A valine in a short loop, beside strands that mix hydrophobic residues with lysines, was the most distinctive residue of the site. The target was a T9SS type A sorting domain-containing protein from Bacteroidota, and the binder was a nanobody. Every structure and outcome described here was computed rather than measured.

Target sequence: MANSNLLISGSKPKNTVPELYTRTINIDNSVQVYPNPVTNNKFIVQFNQLEQGNYTIQLIDVAGRPVLQKQVNVSGDNQTQDINVNALSARGVYLVKVTDHNKKSVFSTKIVVQ

Starting nanobody: QVQLQESGGGLVQAGGSLRLSCAASGNISGILYAGWYRQAPGKERELVAGIFSDGSTVYADSVKGRFTISRDNAKNTVYLQMNSLKPEDTAVYYCAVFPDVDKYPPDDFHYWGQGTQVTVSS

The two are predicted to dock like this:
Amino acid sequence: MANSNLLISGSKPKNTVPELYTRTINIDNSVQVYPNPVTNNKFIVQFNQLEQGNYTIQLIDVAGRPVLQKQVNVSGDNQTQDINVNALSARGVYLVKVTDHNKKSVFSTKIVVQ
Amino acid sequence: QVQLQESGGGLVQAGGSLRLSCAASGNISGILYAGWYRQAPGKERELVAGIFSDGSTVYADSVKGRFTISRDNAKNTVYLQMNSLKPEDTAVYYCAVFPDVDKYPPDDFHYWGQGTQVTVSS
């Protein structure tokens, strides 16, 4: 592996300068989304030791409309889910939301689809 | 659970200004995205302006240069400064937020305010 800087890579949309986000990267690691920007019509949702169960990944436009939805069964280990955005009619900014089976949100972020 | 309180609407003459506020309260860790939307009678709701936690913004073409969205993270409050108002800006204005969630999330996808009327007279 050519690069082993795993502790510092911030993947959060809040990485504009607050010290708390750079220090706490290793604490908030249960869900990660990459790449951002999305440049090849695909992004990955990575689950890191999130509680086992059924989850829903939603992509939401800025009008508040869900435009893509994927259910995933999380085993409790590390796992990934590919999300294809080929069918989106518009490029731009979207919100990603992950919810558990009780519709409780466990993660959200901004992505840019290019 | 998150509650939104909109304020700042009212009646104003064309060319005037208003400042809308949207204060978020309740079980919220922060705001990932907030938007102002409007709906005139007989029309669909449209995005007016939105602001993300990283400070980036979006605006409808019809309001660019006249309206400014901003936020005060310490107060969990989002503002819409509306300048050079036109009769065409007359609508009910709604605030919506998409929180930056923790493990005890809100009920659903987006939280919406109940709306504040803006009326611009000629």

Residues were numbered sequentially along each chain, not by an antibody scheme. Each mutant was made from, and compared with, the best design so far, called the template.

## S56F in CDR2

S56F outperformed the starting nanobody in silico by a wide margin and became the template. The starting design could not be placed reliably on the target, whereas the mutant docked with F56 against target V93. The phenyl ring probably supplied a hydrophobic anchor that the small, polar serine could not.

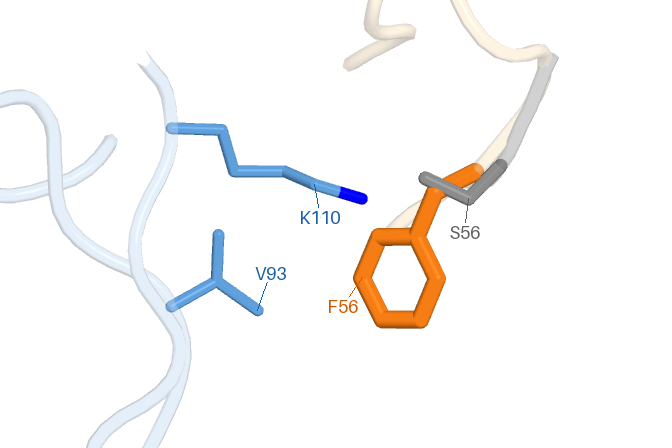
S56F near target V93 and K110, with the old side chain in gray, the new one in orange and target residues in blue. Only one of the repeated predictions is pictured each time, with dashes for its possible hydrogen bonds; some don't hold up in repeat predictions, and the text doesn't count them.

## F56R in CDR2

F56R was predicted to destabilize the complex severely and was discarded. Without the ring that had rested on target V93, the nanobody again lacked a reliable pose. A flexible, charged arginine was presumably a poor partner for valine.

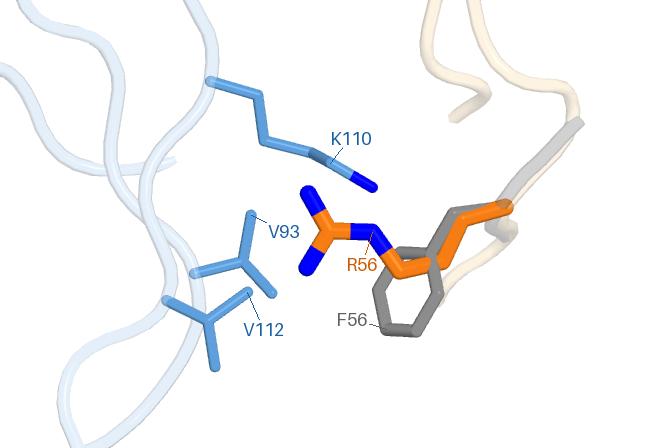
F56R laid onto the template pose, with target V93, K110 and V112.

## Y33R in CDR1

With Y33R, the modelled interface deteriorated sharply, so tyrosine stayed. Y33 had lain against target V62 and L95 and hydrogen-bonded to the V62 backbone, while the mutant found no dependable placement. Arginine can donate hydrogen bonds, but it apparently could not replace the ring on this nonpolar patch.

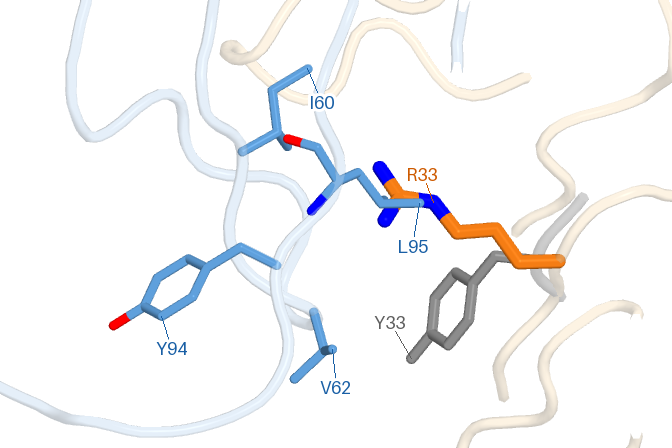
Y33R laid onto the template pose, with target I60, V62, Y94 and L95.

## D108Y in CDR3

D108Y performed about as well as the template in silico and was not kept. Neither aspartate nor tyrosine touched the target consistently, so the added ring seemed to have no partner. The pose shifted and binder F109 left target K97, without evident cost.

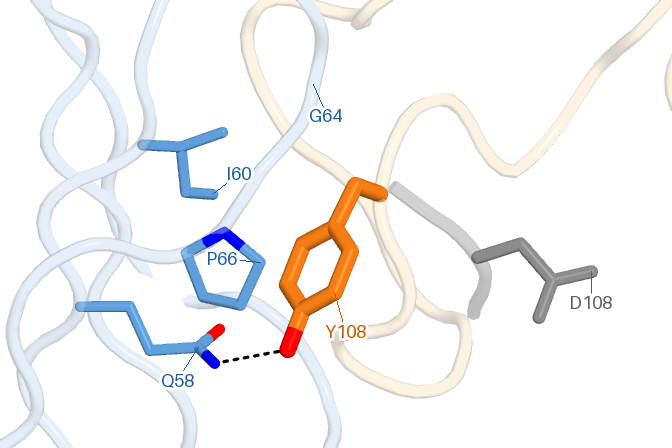
D108Y with the old binder laid onto the new pose, showing target Q58, I60, G64 and P66.

## H110F in CDR3

H110F was predicted to stabilize the complex greatly and joined S56F in the template. Histidine had only grazed target G64, whereas phenylalanine packed against both G64 and L95, a surface that probably suited the less polar ring.

The pose also shifted. Binder V101 stopped packing against target F107 and S108, but hydrogen bonds involving backbone atoms formed from binder P99 to target K97, D100 to target S108, and D102 to target S105. Some of the benefit may have come from this reseating of CDR3.

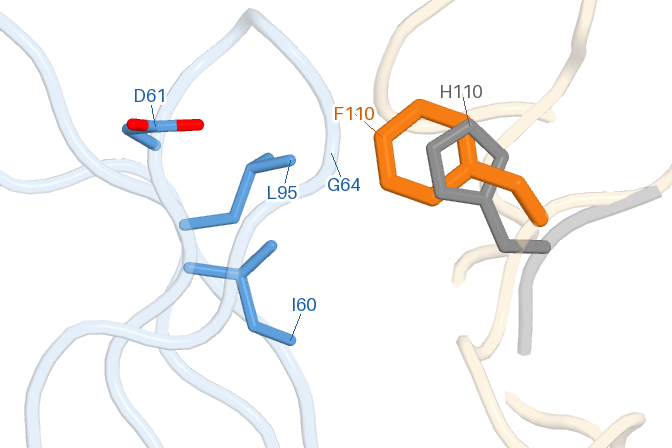
H110F with target I60, D61, G64 and L95.

## F98Y in CDR3

F98Y underperformed heavily in silico and was dropped. F98 had packed against target I60, L95 and K97; tyrosine kept the latter two but exchanged I60 for S108. Binder P105 and F109 found new packing, yet the hydrogen bonds from binder P99 to target K97 and from binder D102 to target S105 disappeared. Accommodating the hydroxyl may have displaced the ring and its loop.

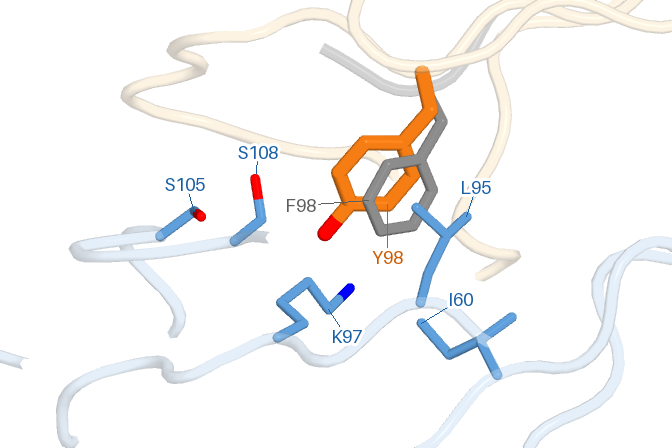
F98Y with target I60, L95, K97, S105 and S108.

## V101S in CDR3

V101S left the predicted stability essentially unchanged, and the template stood. Valine had merely brushed target S105, V106 and S108, and serine made no lasting contact. Changes nearby may have cancelled out: target K97, for example, gained a salt bridge with binder D102 while losing binder P99 and F109.

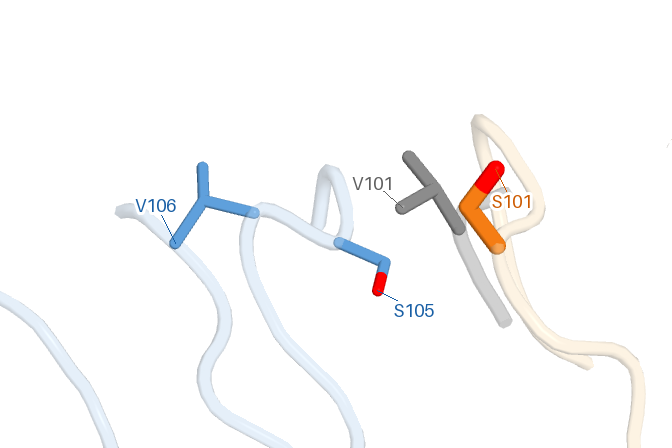
V101S with target S105 and V106.

## F98H in CDR3

The modelled interface deteriorated greatly with F98H, which was not retained. Histidine still met target L95 and K97 and hydrogen-bonded to S108, but lost the packing on I60. The backbone hydrogen bonds at binder P99 and D100 also vanished. A new polar contact apparently could not make up for the close hydrophobic fit of phenylalanine.

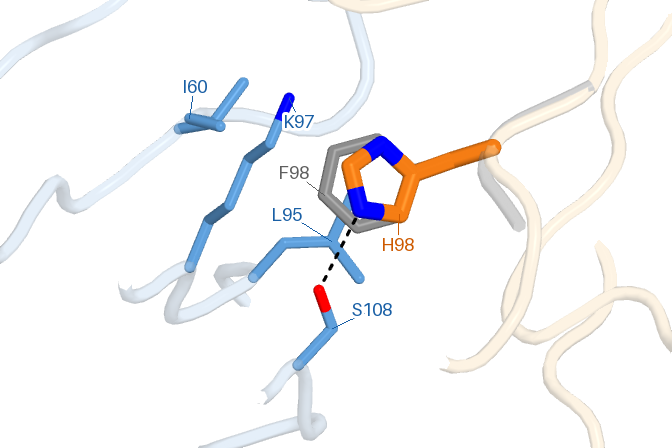
F98H with target I60, L95, K97 and S108.

## L32R in CDR1

L32R fell far behind the template in silico and was rejected. Leucine had nestled against target L95, S108 and T109, but the mutant had no well-defined pose. Burying a longer, charged side chain there was probably costly.

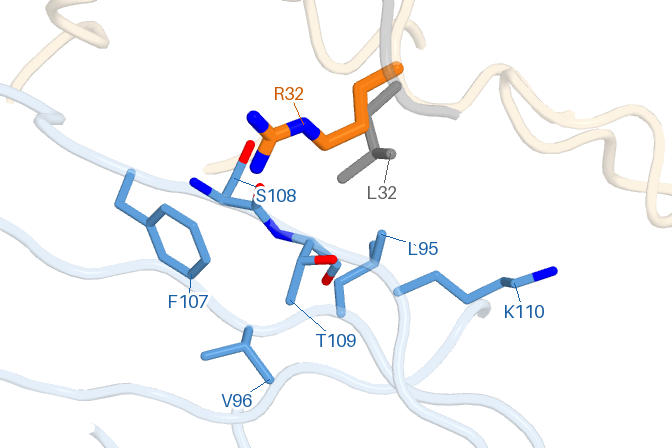
L32R laid onto the template pose, with target residues including L95, S108, T109 and K110.

## D102V in CDR3

D102V was predicted to destabilize the complex, so aspartate remained. The main-chain hydrogen bond between D102 and target S105 gave way to a glancing contact. Target K97 lost binder P99 and F109, although binder F109 and F110 gained packing elsewhere. Because valine has the same backbone groups, the effect was probably indirect, perhaps through its branched side chain altering the loop's shape.

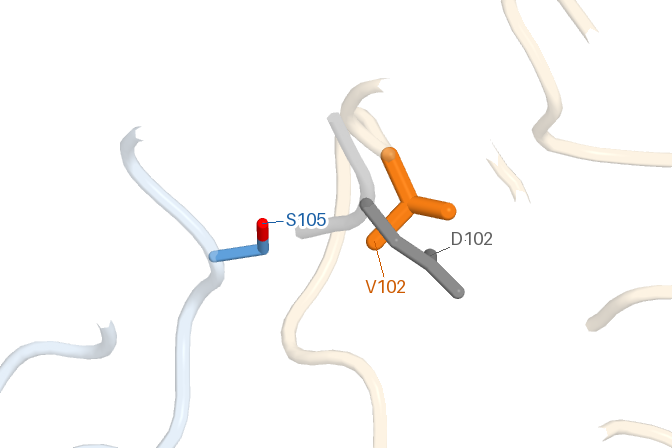
D102V with target S105.

## Y33R in CDR1, on the current template

Y33R, now made alongside F110, again underperformed drastically in silico and was set aside. Replacing the tyrosine, which had packed against target V62 and L95 and bonded to the V62 backbone, left no trustworthy pose. The extra packing from binder F110 was evidently too little to compensate.

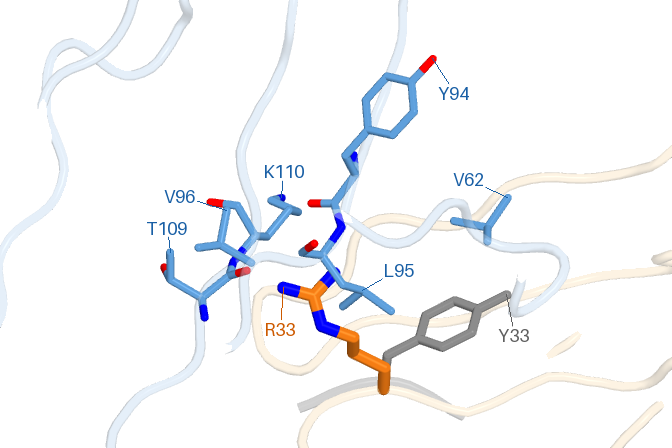
Y33R laid onto the template pose, with target residues including V62, L95, T109 and K110.

## F98E in CDR3

A large destabilization was predicted for F98E, and it was discarded. Phenylalanine had covered target I60, L95 and K97, whereas the glutamate mutant could not be docked with confidence. Although glutamate can pair with lysine, losing the ring and placing a charge beside I60 and L95 likely mattered more.

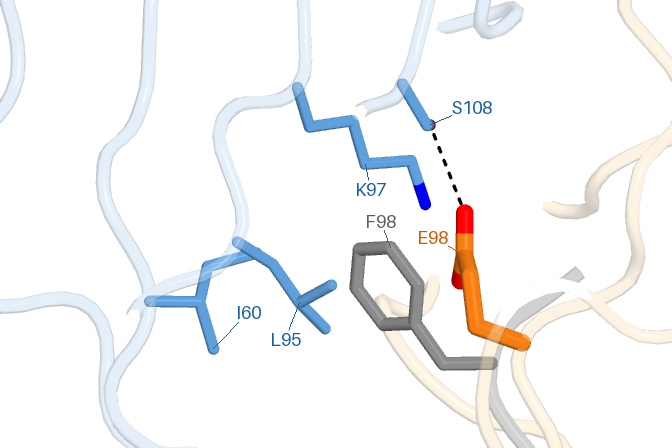
F98E with target I60, L95, K97 and S108.

## Y33L in CDR1

Y33L made the modelled interface deteriorate severely and was not adopted. Leucine preserved hydrophobicity where tyrosine had met target V62 and L95, yet no reliable pose emerged. The position therefore seemed to need more, such as the reach, flat ring or hydroxyl of tyrosine.

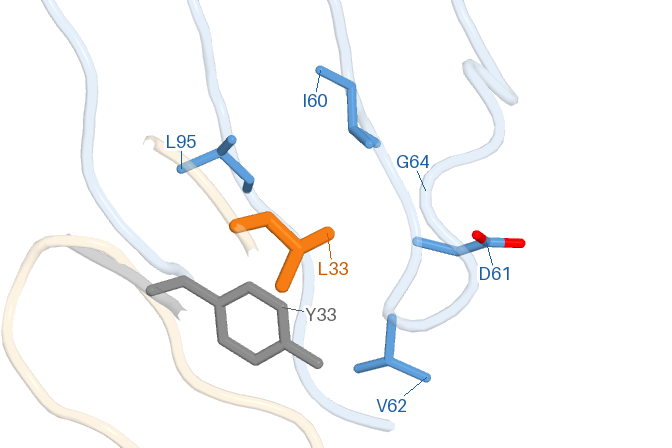
Y33L with target I60, D61, V62, G64 and L95.

## D100L in CDR3

D100L outperformed the template in silico and was carried forward with S56F and H110F. Aspartate had made a backbone hydrogen bond to target S108; leucine kept such a bond and also paired with S108 main chain to main chain. No packing was seen for the leucine itself, so it may have helped by favoring a strand-like conformation or by removing a charge.

Binder F109 gained target P66, and binder F110 gained target V62. In exchange, binder Y37 left target A63, and hydrogen bonds were lost from binder Y33 to target V62 and from binder P99 to target K97.

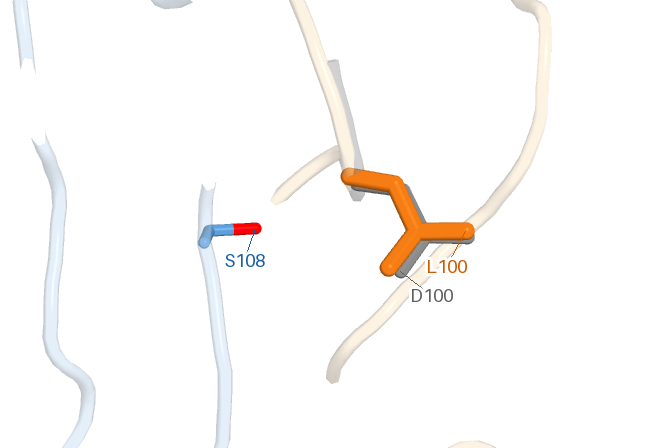
D100L with target S108.

## V58I in CDR2

V58I roughly matched the template in silico and was not taken up. Unlike valine, which had no consistent contact, the longer isoleucine reached target V62, and binder F110 picked up target A63. However, binder L47 and F52 both left V62, suggesting that packing was only redistributed.

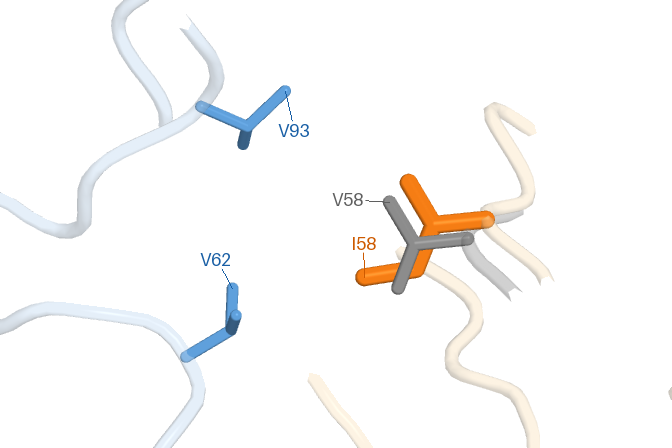
V58I with target V62 and V93.

## Y33V in CDR1

Y33V was predicted to destabilize the complex strongly, and tyrosine was retained. In this template Y33 packed against target V62 and L95 without its earlier hydrogen bond, yet the valine mutant still had no settled pose. This pointed to the size and shape of the ring as the important features.

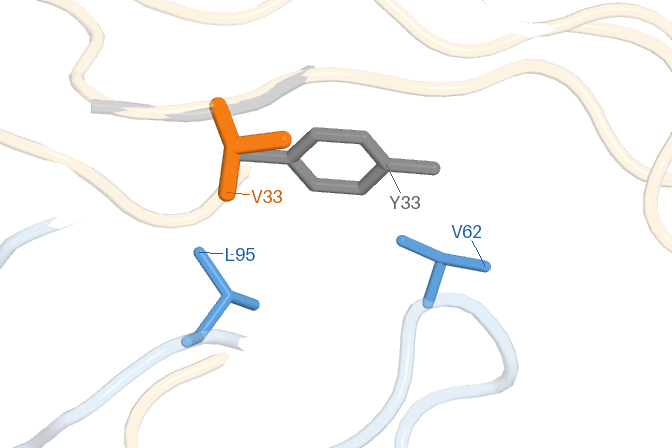
Y33V laid onto the template pose, with target V62 and L95.

## P105D in CDR3

The modelled interface deteriorated with P105D, leaving the template unchanged. Proline had rested against target K103 and S105, while aspartate only skimmed target K97 and formed no salt bridge. Binder F52 also lost target V62, though binder F110 gained target A63. The packing and rigidity of proline probably offered more than a negative charge near the lysines.

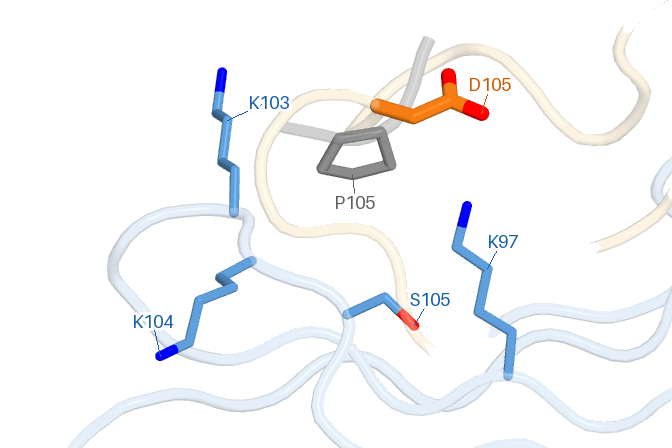
P105D with target K97, K103, K104 and S105.

## F98W in CDR3

F98W underperformed by a wide margin in silico and was rejected. Phenylalanine had fitted among target I60, L95, K97 and S108, but tryptophan gave no credible pose. The indole was probably too bulky for a spot that had also disfavored more polar replacements.

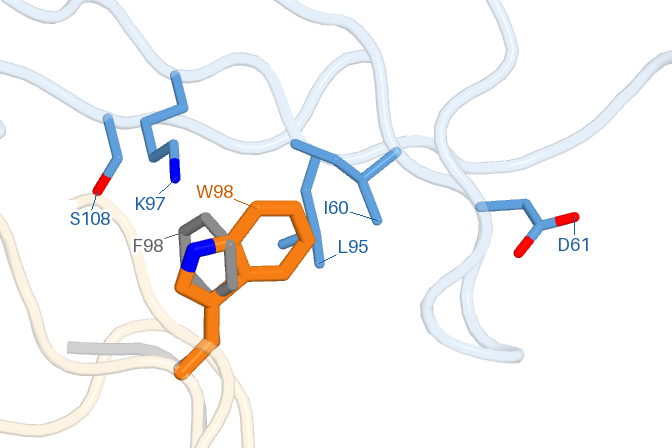
F98W laid onto the template pose, with target I60, D61, L95, K97 and S108.

## The final design

The best design carried S56F, D100L and H110F. It far outperformed the starting nanobody in silico, and its interface was predicted with confidence.

Final nanobody: QVQLQESGGGLVQAGGSLRLSCAASGNISGILYAGWYRQAPGKERELVAGIFSDGFTVYADSVKGRFTISRDNAKNTVYLQMNSLKPEDTAVYYCAVFPLVDKYPPDDFFYWGQGTQVTVSS

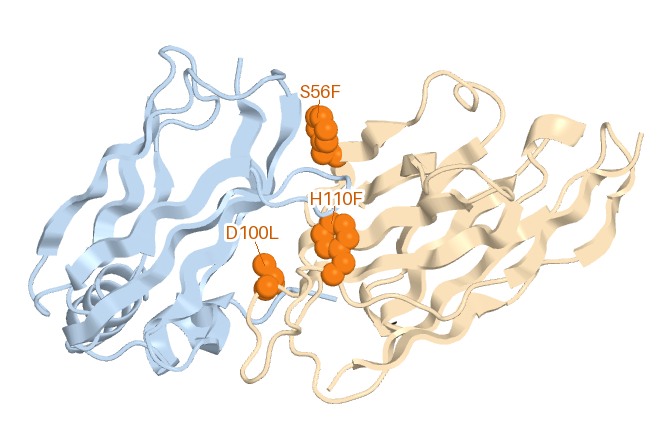
The final complex, with the target in pale blue, the binder in pale orange and the side chains from S56F, D100L and H110F as orange spheres.

## What the predictions favored

The predictions favored aromatic and aliphatic cover for the target's hydrophobic patch of I60, V62, V93 and L95. Binder L32, Y33, F52, F98 and F110 converged on target L95, while binder F56 covered target V93. Among the residues compared, phenylalanine was preferred at binder positions 56, 98 and 110, tyrosine at 33 and leucine at 32. Binder Y37 and L47 on target V62, binder F109 on target I60 and its neighbors, and a salt bridge from binder D54 to target K110 extended the interface, although these positions were never varied.

The models also favored a CDR3 whose main chain paired with target S105 and S108, with leucine at binder position 100, aspartate at 102 and proline at 105. The substitutions tried at binder positions 58, 101 and 108 made little difference. The changes to avoid, by these predictions, were charges at binder positions 32, 33, 56, 98 and 105, smaller aliphatic side chains at 33, valine at 102, and a larger or more polar ring at 98.